Substitutions in a three-helix minibinder against an ORF6C domain-containing protein

The target, an ORF6C domain-containing protein from Paenibacillus ginsengarvi, presents a mixed surface. Nonpolar and aromatic side chains from several helices lie among acidic and basic ones, and neighboring loops expose polar groups and backbone. A binder must cover the nonpolar area without burying unpaired charge, and must also satisfy the polar rim. None of the proteins described here was made or tested in a laboratory: the structures and the effects on binding are all computed predictions.

Target sequence: MEMSEKQLAPMDRWDIMLRTSENMINKIQDHDLRLVSLEKRMDKVPADYRQIQNIHKCAVERVTALLGGYGTPRYKAEFRKTIARLWKDYKSLFGIVSYHDTPTGLYDQAISYIQHWNGPIEVVGEKVERIG

Starting binder sequence: MLSKKEKELIRKALAELISLAEELKKRGFSKDDIYTRSAPKIQRLKKKYAKENPNAKKVMRIVLKIFFDILAAS

A model of the two together, with the target as the first chain:
Amino acid sequence: MEMSEKQLAPMDRWDIMLRTSENMINKIQDHDLRLVSLEKRMDKVPADYRQIQNIHKCAVERVTALLGGYGTPRYKAEFRKTIARLWKDYKSLFGIVSYHDTPTGLYDQAISYIQHWNGPIEVVGEKVERIG
Amino acid sequence: MLSKKEKELIRKALAELISLAEELKKRGFSKDDIYTRSAPKIQRLKKKYAKENPNAKKVMRIVLKIFFDILAAS
Repeated sequence: MEMSEKQLAPMDRWDIMLRTSENMINKIQDHDLRLVSLEKRMDKVPADYRQIQNIHKCAVERVTALLGGYGTPRYKAEFRKTIARLWKDYKSLFGIVSYHDTPTGLYDQAISYIQHWNGPIEVVGEKVERIG
Repeated sequence: MLSKKEKELIRKALAELISLAEELKKRGFSKDDIYTRSAPKIQRLKKKYAKENPNAKKVMRIVLKIFFDILAAS
């Protein structure tokens, strides 16, 4: 709603976000056969060996940073449960039973999700603001 | 081929997620918090659409790809 943007928020970023999402949806409609083929390939083609290694590395690095760094008391006390929760949230979000099943077409989105993961979803909503 | 119904579901899901992200940003939440707090909404949409549409997995993967691309660019 371009008229609403002028009334509520003159920020160009939200304008760009809405226009970008509509443009992407319209491109999907215009190239439906290509998109269906790409989505089918993304579903059936898992991330390759290097991508899976990088996903795992990214998760370990993210959790380590959230807990104050390797070797800290919080890291030692909480790393195993925190990384297990990241994988639980990750698998639920992407609808897979193992991170090894991540579709290659969602690799960039997977990395972005991990790099911004801020702790267990239920708990993070209240604790992340105070920690962060 | 995306049907008119599937396109409408994608638009509706993106509108809900973008609205949530905008509200969180106005309240001062970080980008990390927006990703984290958007995930439960995505899960609810996945479950809702699975009951309503046989192509719900396809719809939600497109929604995820577009929404996270929007967040990454912001």

In the starting model, helix 1 of the binder ran along the target's Leu18 and Ile25 through Leu14, Ile18 and neighboring residues. Helix 2 set Tyr35 against the target's Ser112, Tyr113 and His116, and placed Gln43 and Lys46 near the target's Ser92 and Leu93. Helix 3 contributed Phe68, which lay against the target's Leu93, Gln109 and Tyr113, and Arg61, which formed a salt bridge with the target's Asp43. Each mutant below was compared with the parent sequence, meaning the best design up to that point.

The first mutant carried Lys46Arg, in helix 2. Lys46 had hydrogen-bonded through its side chain to the backbone of the target's Ser92 and Leu93. The mutant was superior by the score and became the parent sequence. Arg46 kept the bond to the Leu93 backbone and also lay against the target's Phe94 and Gly95. The positive charge was unchanged, so the broader, flatter arginine head group probably accounted for the gain.

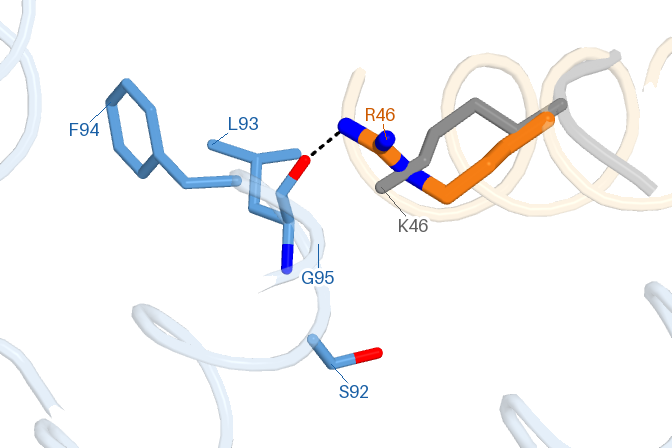
Close-up of the binder's Lys46Arg, with the old side chain in gray, the new one in orange and the target's Ser92, Leu93, Phe94 and Gly95 in blue. Each close-up shows one of several predicted models, with close polar atoms joined by dashes; some don't hold up in repeat predictions, and the text doesn't count them.

The next mutant combined Met1Val + Leu2Asn at the binder's N-terminal loop. The backbone of Met1 had hydrogen-bonded to the target's Glu39, and Leu2 had rested against the target's Leu35 and Glu39. The mutant scored level with the parent sequence, which was retained. Neither new residue held a steady contact, which suggests that this flexible end contributed little to the predicted binding.

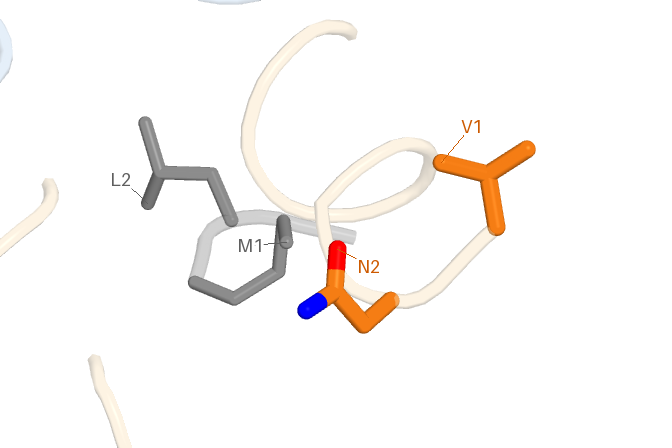
Close-up of the binder's Leu2Asn and Met1Val, with the old binder laid onto the new pose and no target residue near enough to be drawn.

Another mutant carried Lys26Ile + Tyr35Leu + Ala39Gln + Gln43Leu. Lys26, in helix 1, had lain against the target's Met11. In helix 2, Tyr35 had covered the target's Ser112, Tyr113 and His116 with a hydrogen bond to Ser112, Ala39 had lightly met Leu93 and Ile121, and Gln43 had hydrogen-bonded to Ser92. The mutant scored far below the parent sequence, which was kept. The model did not place it reliably, so no new contacts could be read. Loss of the Tyr35 ring may have contributed, but the four substitutions were not separated.

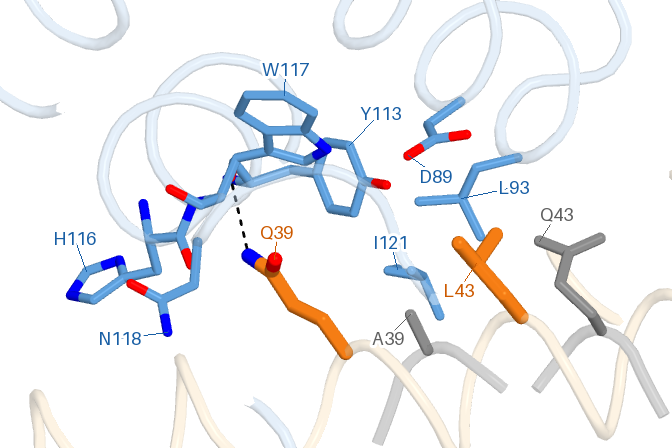
Close-up of the binder's Ala39Gln and Gln43Leu, with the target's Asp89, Leu93, Tyr113, His116, Trp117, Asn118 and Ile121.

Arg11Lys + Asp32Ser + Ile62Val + Leu64Arg came next. Arg11 had rested on the target's Ile25. Asp32, at the start of helix 2, had formed a salt bridge with the target's Arg62 and lain near His116 and Asn118. In helix 3, Ile62 had only grazed the target's Met42, while Leu64 had covered Phe94. The mutant was far inferior by the score, and the parent sequence stayed in place. Again the predicted placement was too uncertain to interpret. Leu64Arg put a charge where a nonpolar side chain had met an aromatic one, a plausible cost, though the blame could not be assigned.

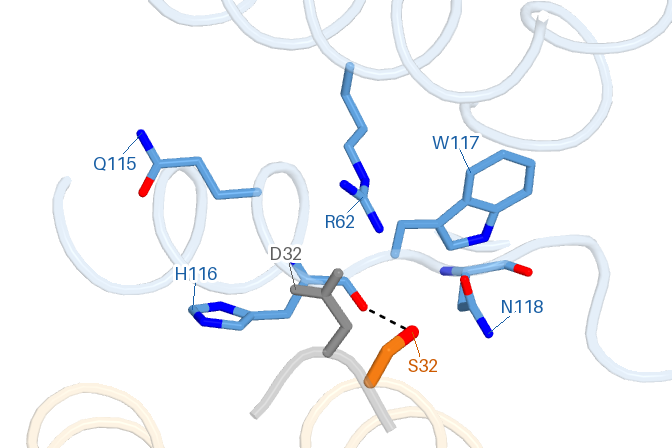
Close-up of the binder's Asp32Ser, with the target's Arg62, Gln115, His116, Trp117 and Asn118.

Glu22Asp was then made alone in helix 1, where Glu22 had sat close to the target's Asp15, a residue of like charge. The mutant was predicted to bind about as well as the parent sequence, which was not replaced. Asp22 lay against the target's Leu18 instead. The substitution shortened the side chain but kept its negative charge, which may be why so little changed.

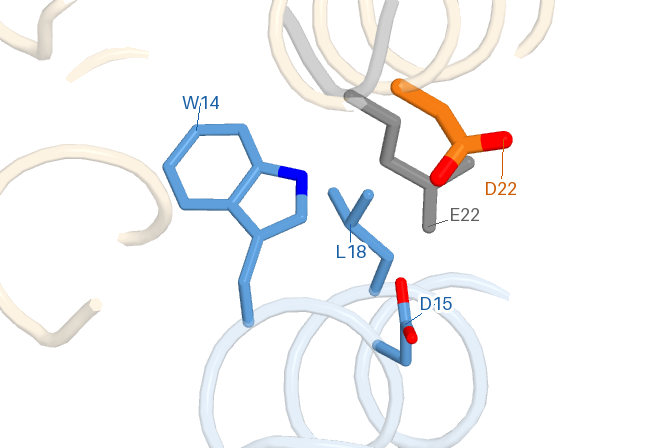
Close-up of the binder's Glu22Asp, with the target's Trp14, Asp15 and Leu18.

The following mutant paired Tyr35Glu + Ile66Leu. Tyr35 had covered the target's Ser112, Tyr113 and His116, with a hydrogen bond to Ser112, and Ile66, in helix 3, had lain against the target's Met24. The substitutions were expected to reduce affinity greatly, and the parent sequence was retained. No dependable arrangement emerged from which to read contacts. Exchanging an aromatic ring for a charged carboxylate was probably unfavorable at position 35, but the share due to Ile66Leu remained unknown.

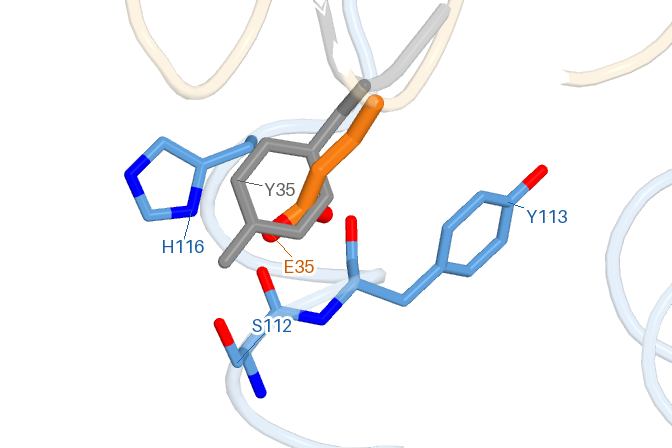
Close-up of the binder's Tyr35Glu, with the mutant laid onto the earlier design's pose and the target's Ser112, Tyr113 and His116 drawn.

Four positions changed together in Glu22His + Thr36Leu + Lys47Thr + Lys65Gln. Glu22 had been near the target's Asp15. Thr36, in helix 2, had made light contact with the target's His116, Trp117, Asn118, Gly119 and Ile121. Lys47 had no steady partner, and Lys65, in helix 3, had lain across the target's Leu38, Met42, Leu106 and Gln109. The mutant scored far below the parent sequence, which continued unchanged. The model was unsure how this mutant would sit on the target. A purely nonpolar side chain at position 36, beside a partly polar loop, may have been one cost among several.

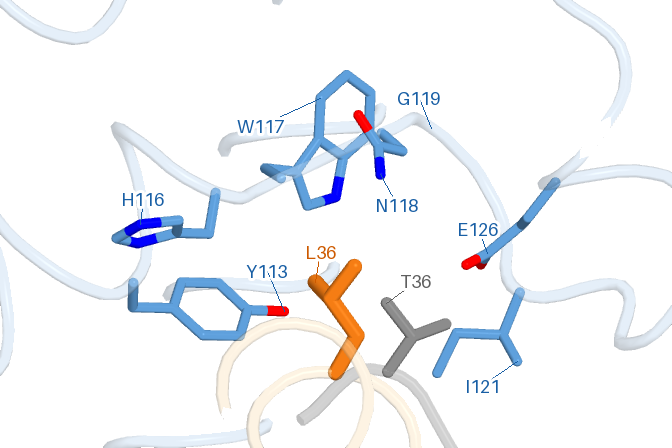
Close-up of the binder's Thr36Leu, with the target's Tyr113, His116, Trp117, Asn118, Gly119, Ile121 and Glu126.

Asp32Ser + Arg61Trp followed. Asp32 had formed its salt bridge with the target's Arg62 and touched His116 and Asn118; Arg61, in helix 3, had rested against the target's Met42, Pro103 and Leu106. The mutant was predicted to bind better and became the new parent sequence. Ser32 still met His116 but lost the salt bridge. Trp61 covered the same three target residues and added a side-chain hydrogen bond to the backbone of Phe94. The large aromatic surface of tryptophan suits such nonpolar neighbors and probably helped, although the two substitutions were not tested apart.

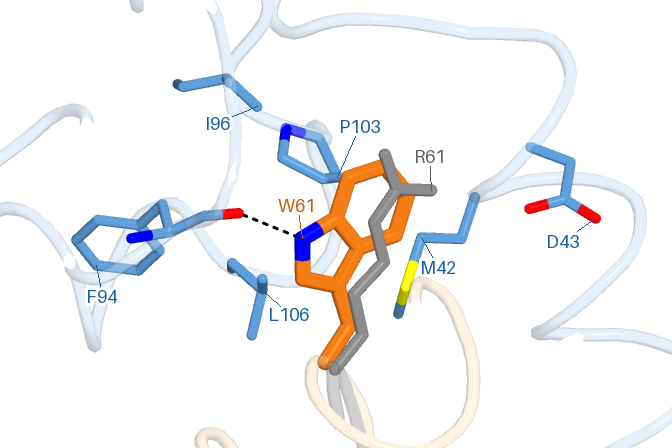
Close-up of the binder's Arg61Trp, with the target's Met42, Asp43, Phe94, Ile96, Pro103 and Leu106.

Phe29Glu + Ser32Asp + Arg46Gln + Trp61Arg altered three of the positions already discussed and one in the loop between helices 1 and 2. Phe29 had no steady target contact, Ser32 lay near the target's His116, Arg46 rested on Gly95, and Trp61 held the contacts just described. The mutant was inferior by the score, and the parent sequence was kept. Asp32 regained the salt bridge with the target's Arg62, and Gln46 hydrogen-bonded to the Leu93 backbone, but Arg61 lacked the bond to Phe94. Loss of the aromatic surface at position 61 is a reasonable partial explanation; the regained salt bridge evidently did not compensate.

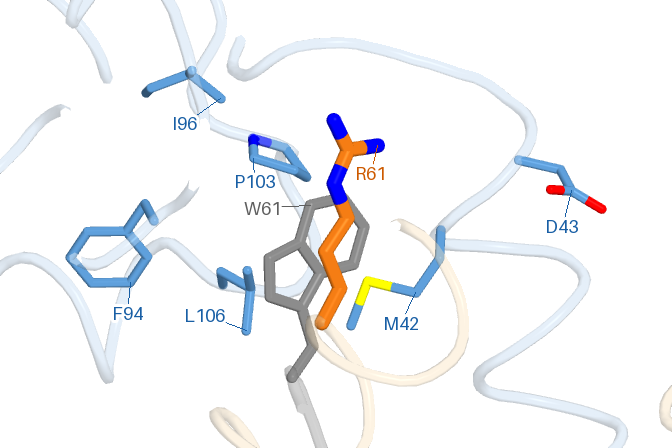
Close-up of the binder's Trp61Arg, with the target's Met42, Asp43, Phe94, Ile96, Pro103 and Leu106.

Met1Ser was examined alone. Met1 had lain against the target's Val36. The mutant scored about the same as the parent sequence, which remained the reference. The backbone of Ser1 hydrogen-bonded to the target's Glu39, so one modest terminal contact seems to have replaced another.

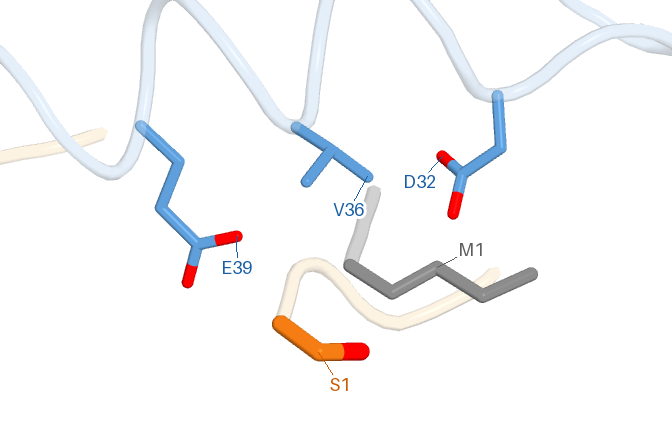
Close-up of the binder's Met1Ser, with the target's Asp32, Val36 and Glu39.

Lys7Arg + Phe29Lys changed helix 1 and the loop after it. Lys7 had made slight contact with the target's Gln29 and Asp32, and Phe29 had none that was steady. The pair left the predicted affinity essentially unaltered, and the parent sequence stood. Arg7 reached the target's Ile28 and Leu35, while Lys29 remained without a steady partner. The preserved positive charge at position 7 is consistent with the small effect.

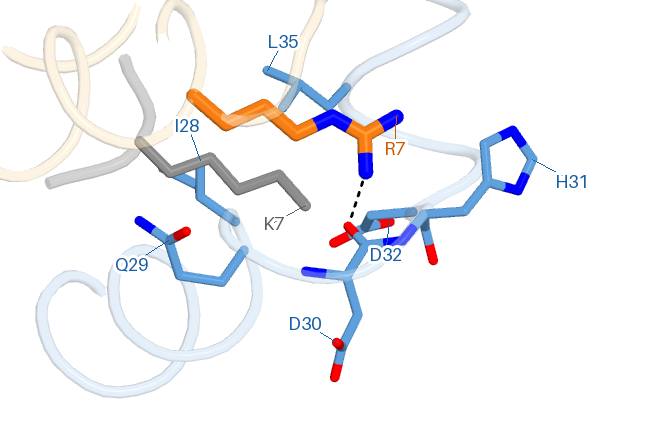
Close-up of the binder's Lys7Arg, with the target's Ile28, Gln29, Asp30, His31, Asp32 and Leu35.

Lys58Gln, in helix 3, removed a positive charge that had formed salt bridges with the target's Glu39 and Asp43. The mutant scored on a par with the parent sequence, and the substitution was not carried forward. Gln58 only brushed the target's Lys44. The lost salt bridges may have been worth little because surface charges also interact well with water.

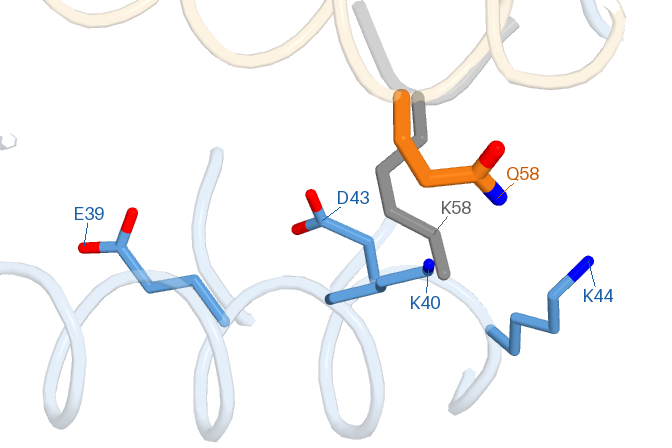
Close-up of the binder's Lys58Gln, with the target's Glu39, Lys40, Asp43 and Lys44.

Lys7Arg was next tested by itself, starting from the same slight contacts with the target's Gln29 and Asp32. No meaningful change in affinity was predicted, so the parent sequence was again retained. Arg7 formed a salt bridge with Asp32 and lay against Leu35. Either basic side chain seems able to serve this acidic and nonpolar edge.

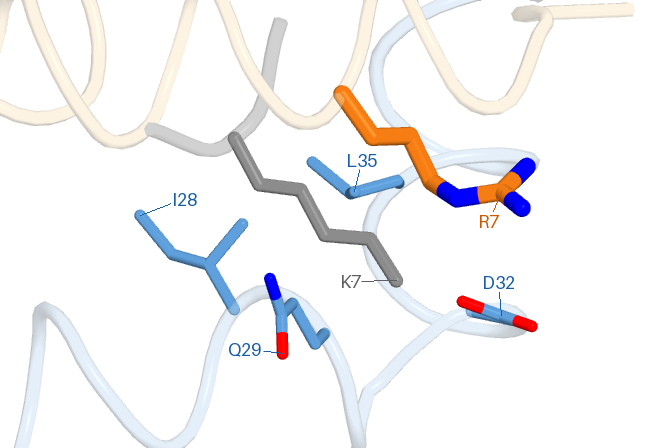
Close-up of the binder's Lys7Arg, with the target's Ile28, Gln29, Asp32 and Leu35.

Met1Ser + Ile18Glu + Thr36Asn + Gln43Val spanned the terminus and two helices. Met1 had lain near the target's Val36, Ile18 had just reached Ser21, Thr36 had rested on Ile121, and Gln43 had hydrogen-bonded to Ser92. The mutant was superior by the score and became the parent sequence. Glu18 lay against the target's Leu18 and hydrogen-bonded to Ser21. The Asn36 side chain hydrogen-bonded to the backbone of His116 and Asn118 and met Trp117 and Val124. Ser1 and Val43 made only light contacts. The added polar pairing at positions 18 and 36 probably helped, but no single substitution could be credited.

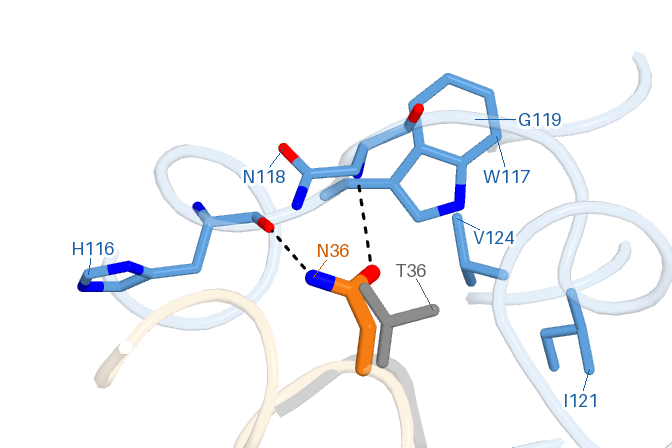
Close-up of the binder's Thr36Asn, with the target's His116, Trp117, Asn118, Gly119, Ile121 and Val124.

Ser1Tyr + Tyr35Gln + Val43Tyr + Lys65Tyr followed. Ser1 had brushed the target's Glu39, Tyr35 had covered Ser112 and His116, Val43 had lightly met Ser92 and Leu93, and Lys65 had lain across Leu38, Met42, Leu106 and Gln109, near the like-charged Arg41. The mutant scored far below the parent sequence, which was kept. The whole binder shifted on the target. Gln35 hydrogen-bonded to Ser112, Tyr43 met Ser92, and Tyr65 kept all its neighbors except Leu38 and Arg41. Asn36 lost its bond to the Asn118 backbone. Loss of the ring at position 35 may have mattered, since the bond to Ser112 did not rescue the mutant, but the causes remained entangled.

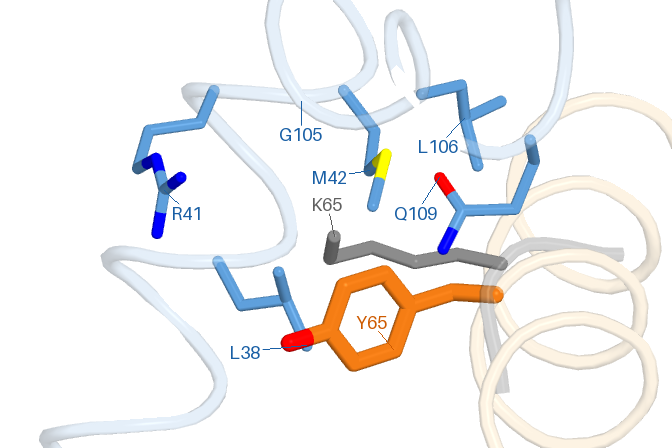
Close-up of the binder's Lys65Tyr, with the target's Leu38, Arg41, Met42, Gly105, Leu106 and Gln109.

Arg37Glu reversed a charge in helix 2, where Arg37 had only skimmed the target's Val124. The computed affinity was practically unchanged, and the parent sequence was not replaced. Glu37 had no steady target contact, consistent with a position at the margin where charge counted for little.

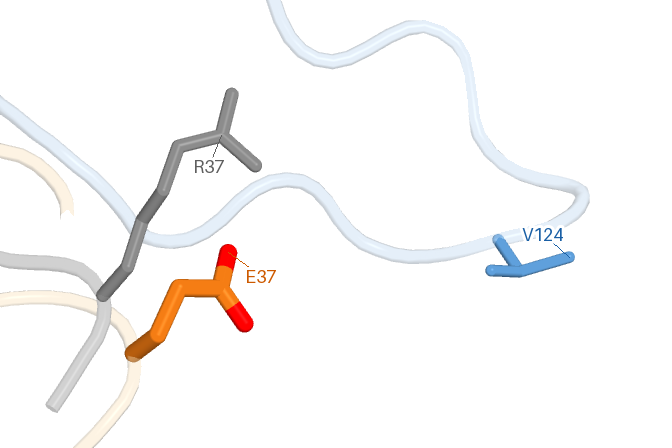
Close-up of the binder's Arg37Glu, with the target's Val124.

Leu71Trp enlarged a helix 3 side chain that had no steady target contact. The mutant was predicted to bind worse, and the parent sequence was retained. Trp71 lay against the target's Met17, while Ser32 lost its hydrogen bond to the target's His116. The contacts do not clearly explain the result, though the added bulk may have disturbed the fit.

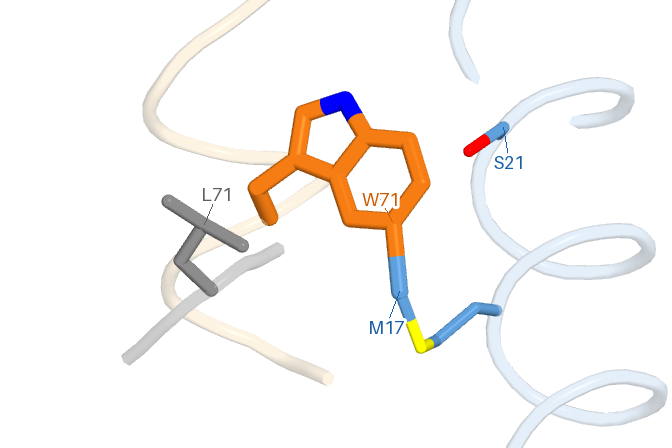
Close-up of the binder's Leu71Trp, with the target's Met17 and Ser21.

Lys57Arg + Lys58Gln changed neighboring residues in helix 3. The Lys57 side chain had hydrogen-bonded to the backbone of the target's Gly95, and Lys58 had formed a salt bridge with Asp43. The mutant scored much as the parent sequence did, and neither substitution was adopted. Arg57 kept the bond to Gly95 and also lay against it; Gln58 only grazed Glu39 and Asp43. Retained positive charge at position 57 may explain the tolerance there.

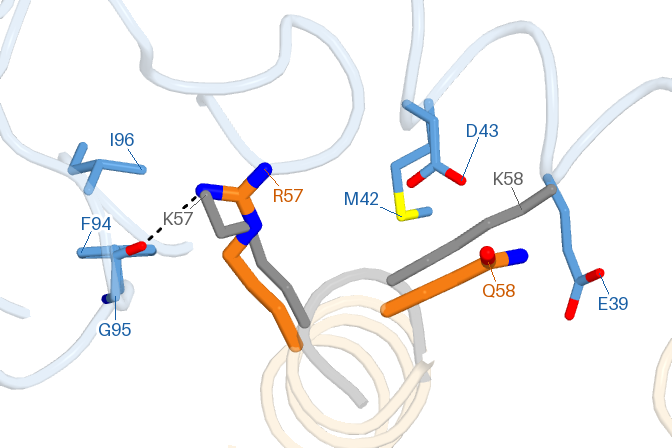
Close-up of the binder's Lys58Gln and Lys57Arg, with the target's Glu39, Met42, Asp43, Phe94, Gly95 and Ile96.

The best design overall was therefore the mutant that introduced Met1Ser + Ile18Glu + Thr36Asn + Gln43Val on top of Lys46Arg and Asp32Ser + Arg61Trp. It scored far above the starting design.

Final binder sequence: SLSKKEKELIRKALAELESLAEELKKRGFSKSDIYNRSAPKIVRLRKKYAKENPNAKKVMWIVLKIFFDILAAS

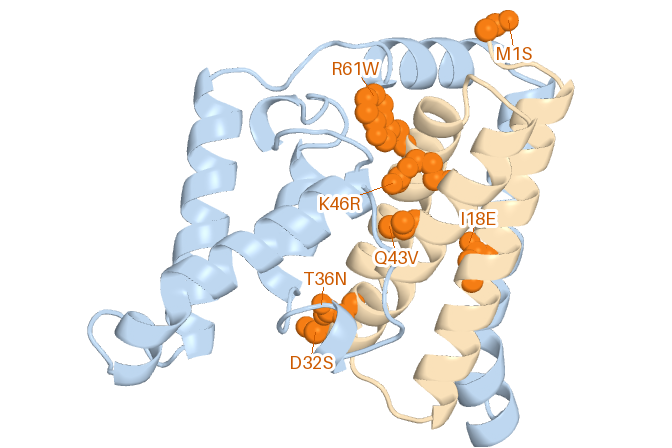
The whole final complex, with the target in pale blue, the binder in pale orange and the side chains that differ from the start as orange spheres.

Taken together, the predictions favored a binder that matched each part of this target with a different kind of side chain. At position 46, arginine was the best supported choice, since Lys46Arg was superior alone. At position 61, a large aromatic residue facing the target's Met42, Pro103 and Leu106 was favored, though always in combination with other changes. Position 35 appeared to need tyrosine: leucine, glutamate and glutamine all occurred in mutants that scored far lower, never alone. Polar side chains at positions 18 and 36, able to pair with the target's Ser21 and with the backbone of His116 and Asn118, came with a gain but were not isolated.

Nonpolar Leu64 and Phe68 continued to cover the target's Leu93 in the final model, and Lys65 lay along Leu38, Met42 and Leu106; replacing Leu64 with arginine, or Lys65 with glutamine or tyrosine, occurred only in much poorer combinations. Positions 1, 7, 37, 57 and 58 tolerated at least some exchanges with little predicted effect. The predictions advised against giving up the ring at position 35, placing charge at position 64, or adding bulk at position 71, where tryptophan alone was inferior. They also cautioned against counting salt bridges as gains in themselves: those from Lys58 could be lost at little predicted cost, and restoring the one from Asp32 did not rescue the mutant that carried it.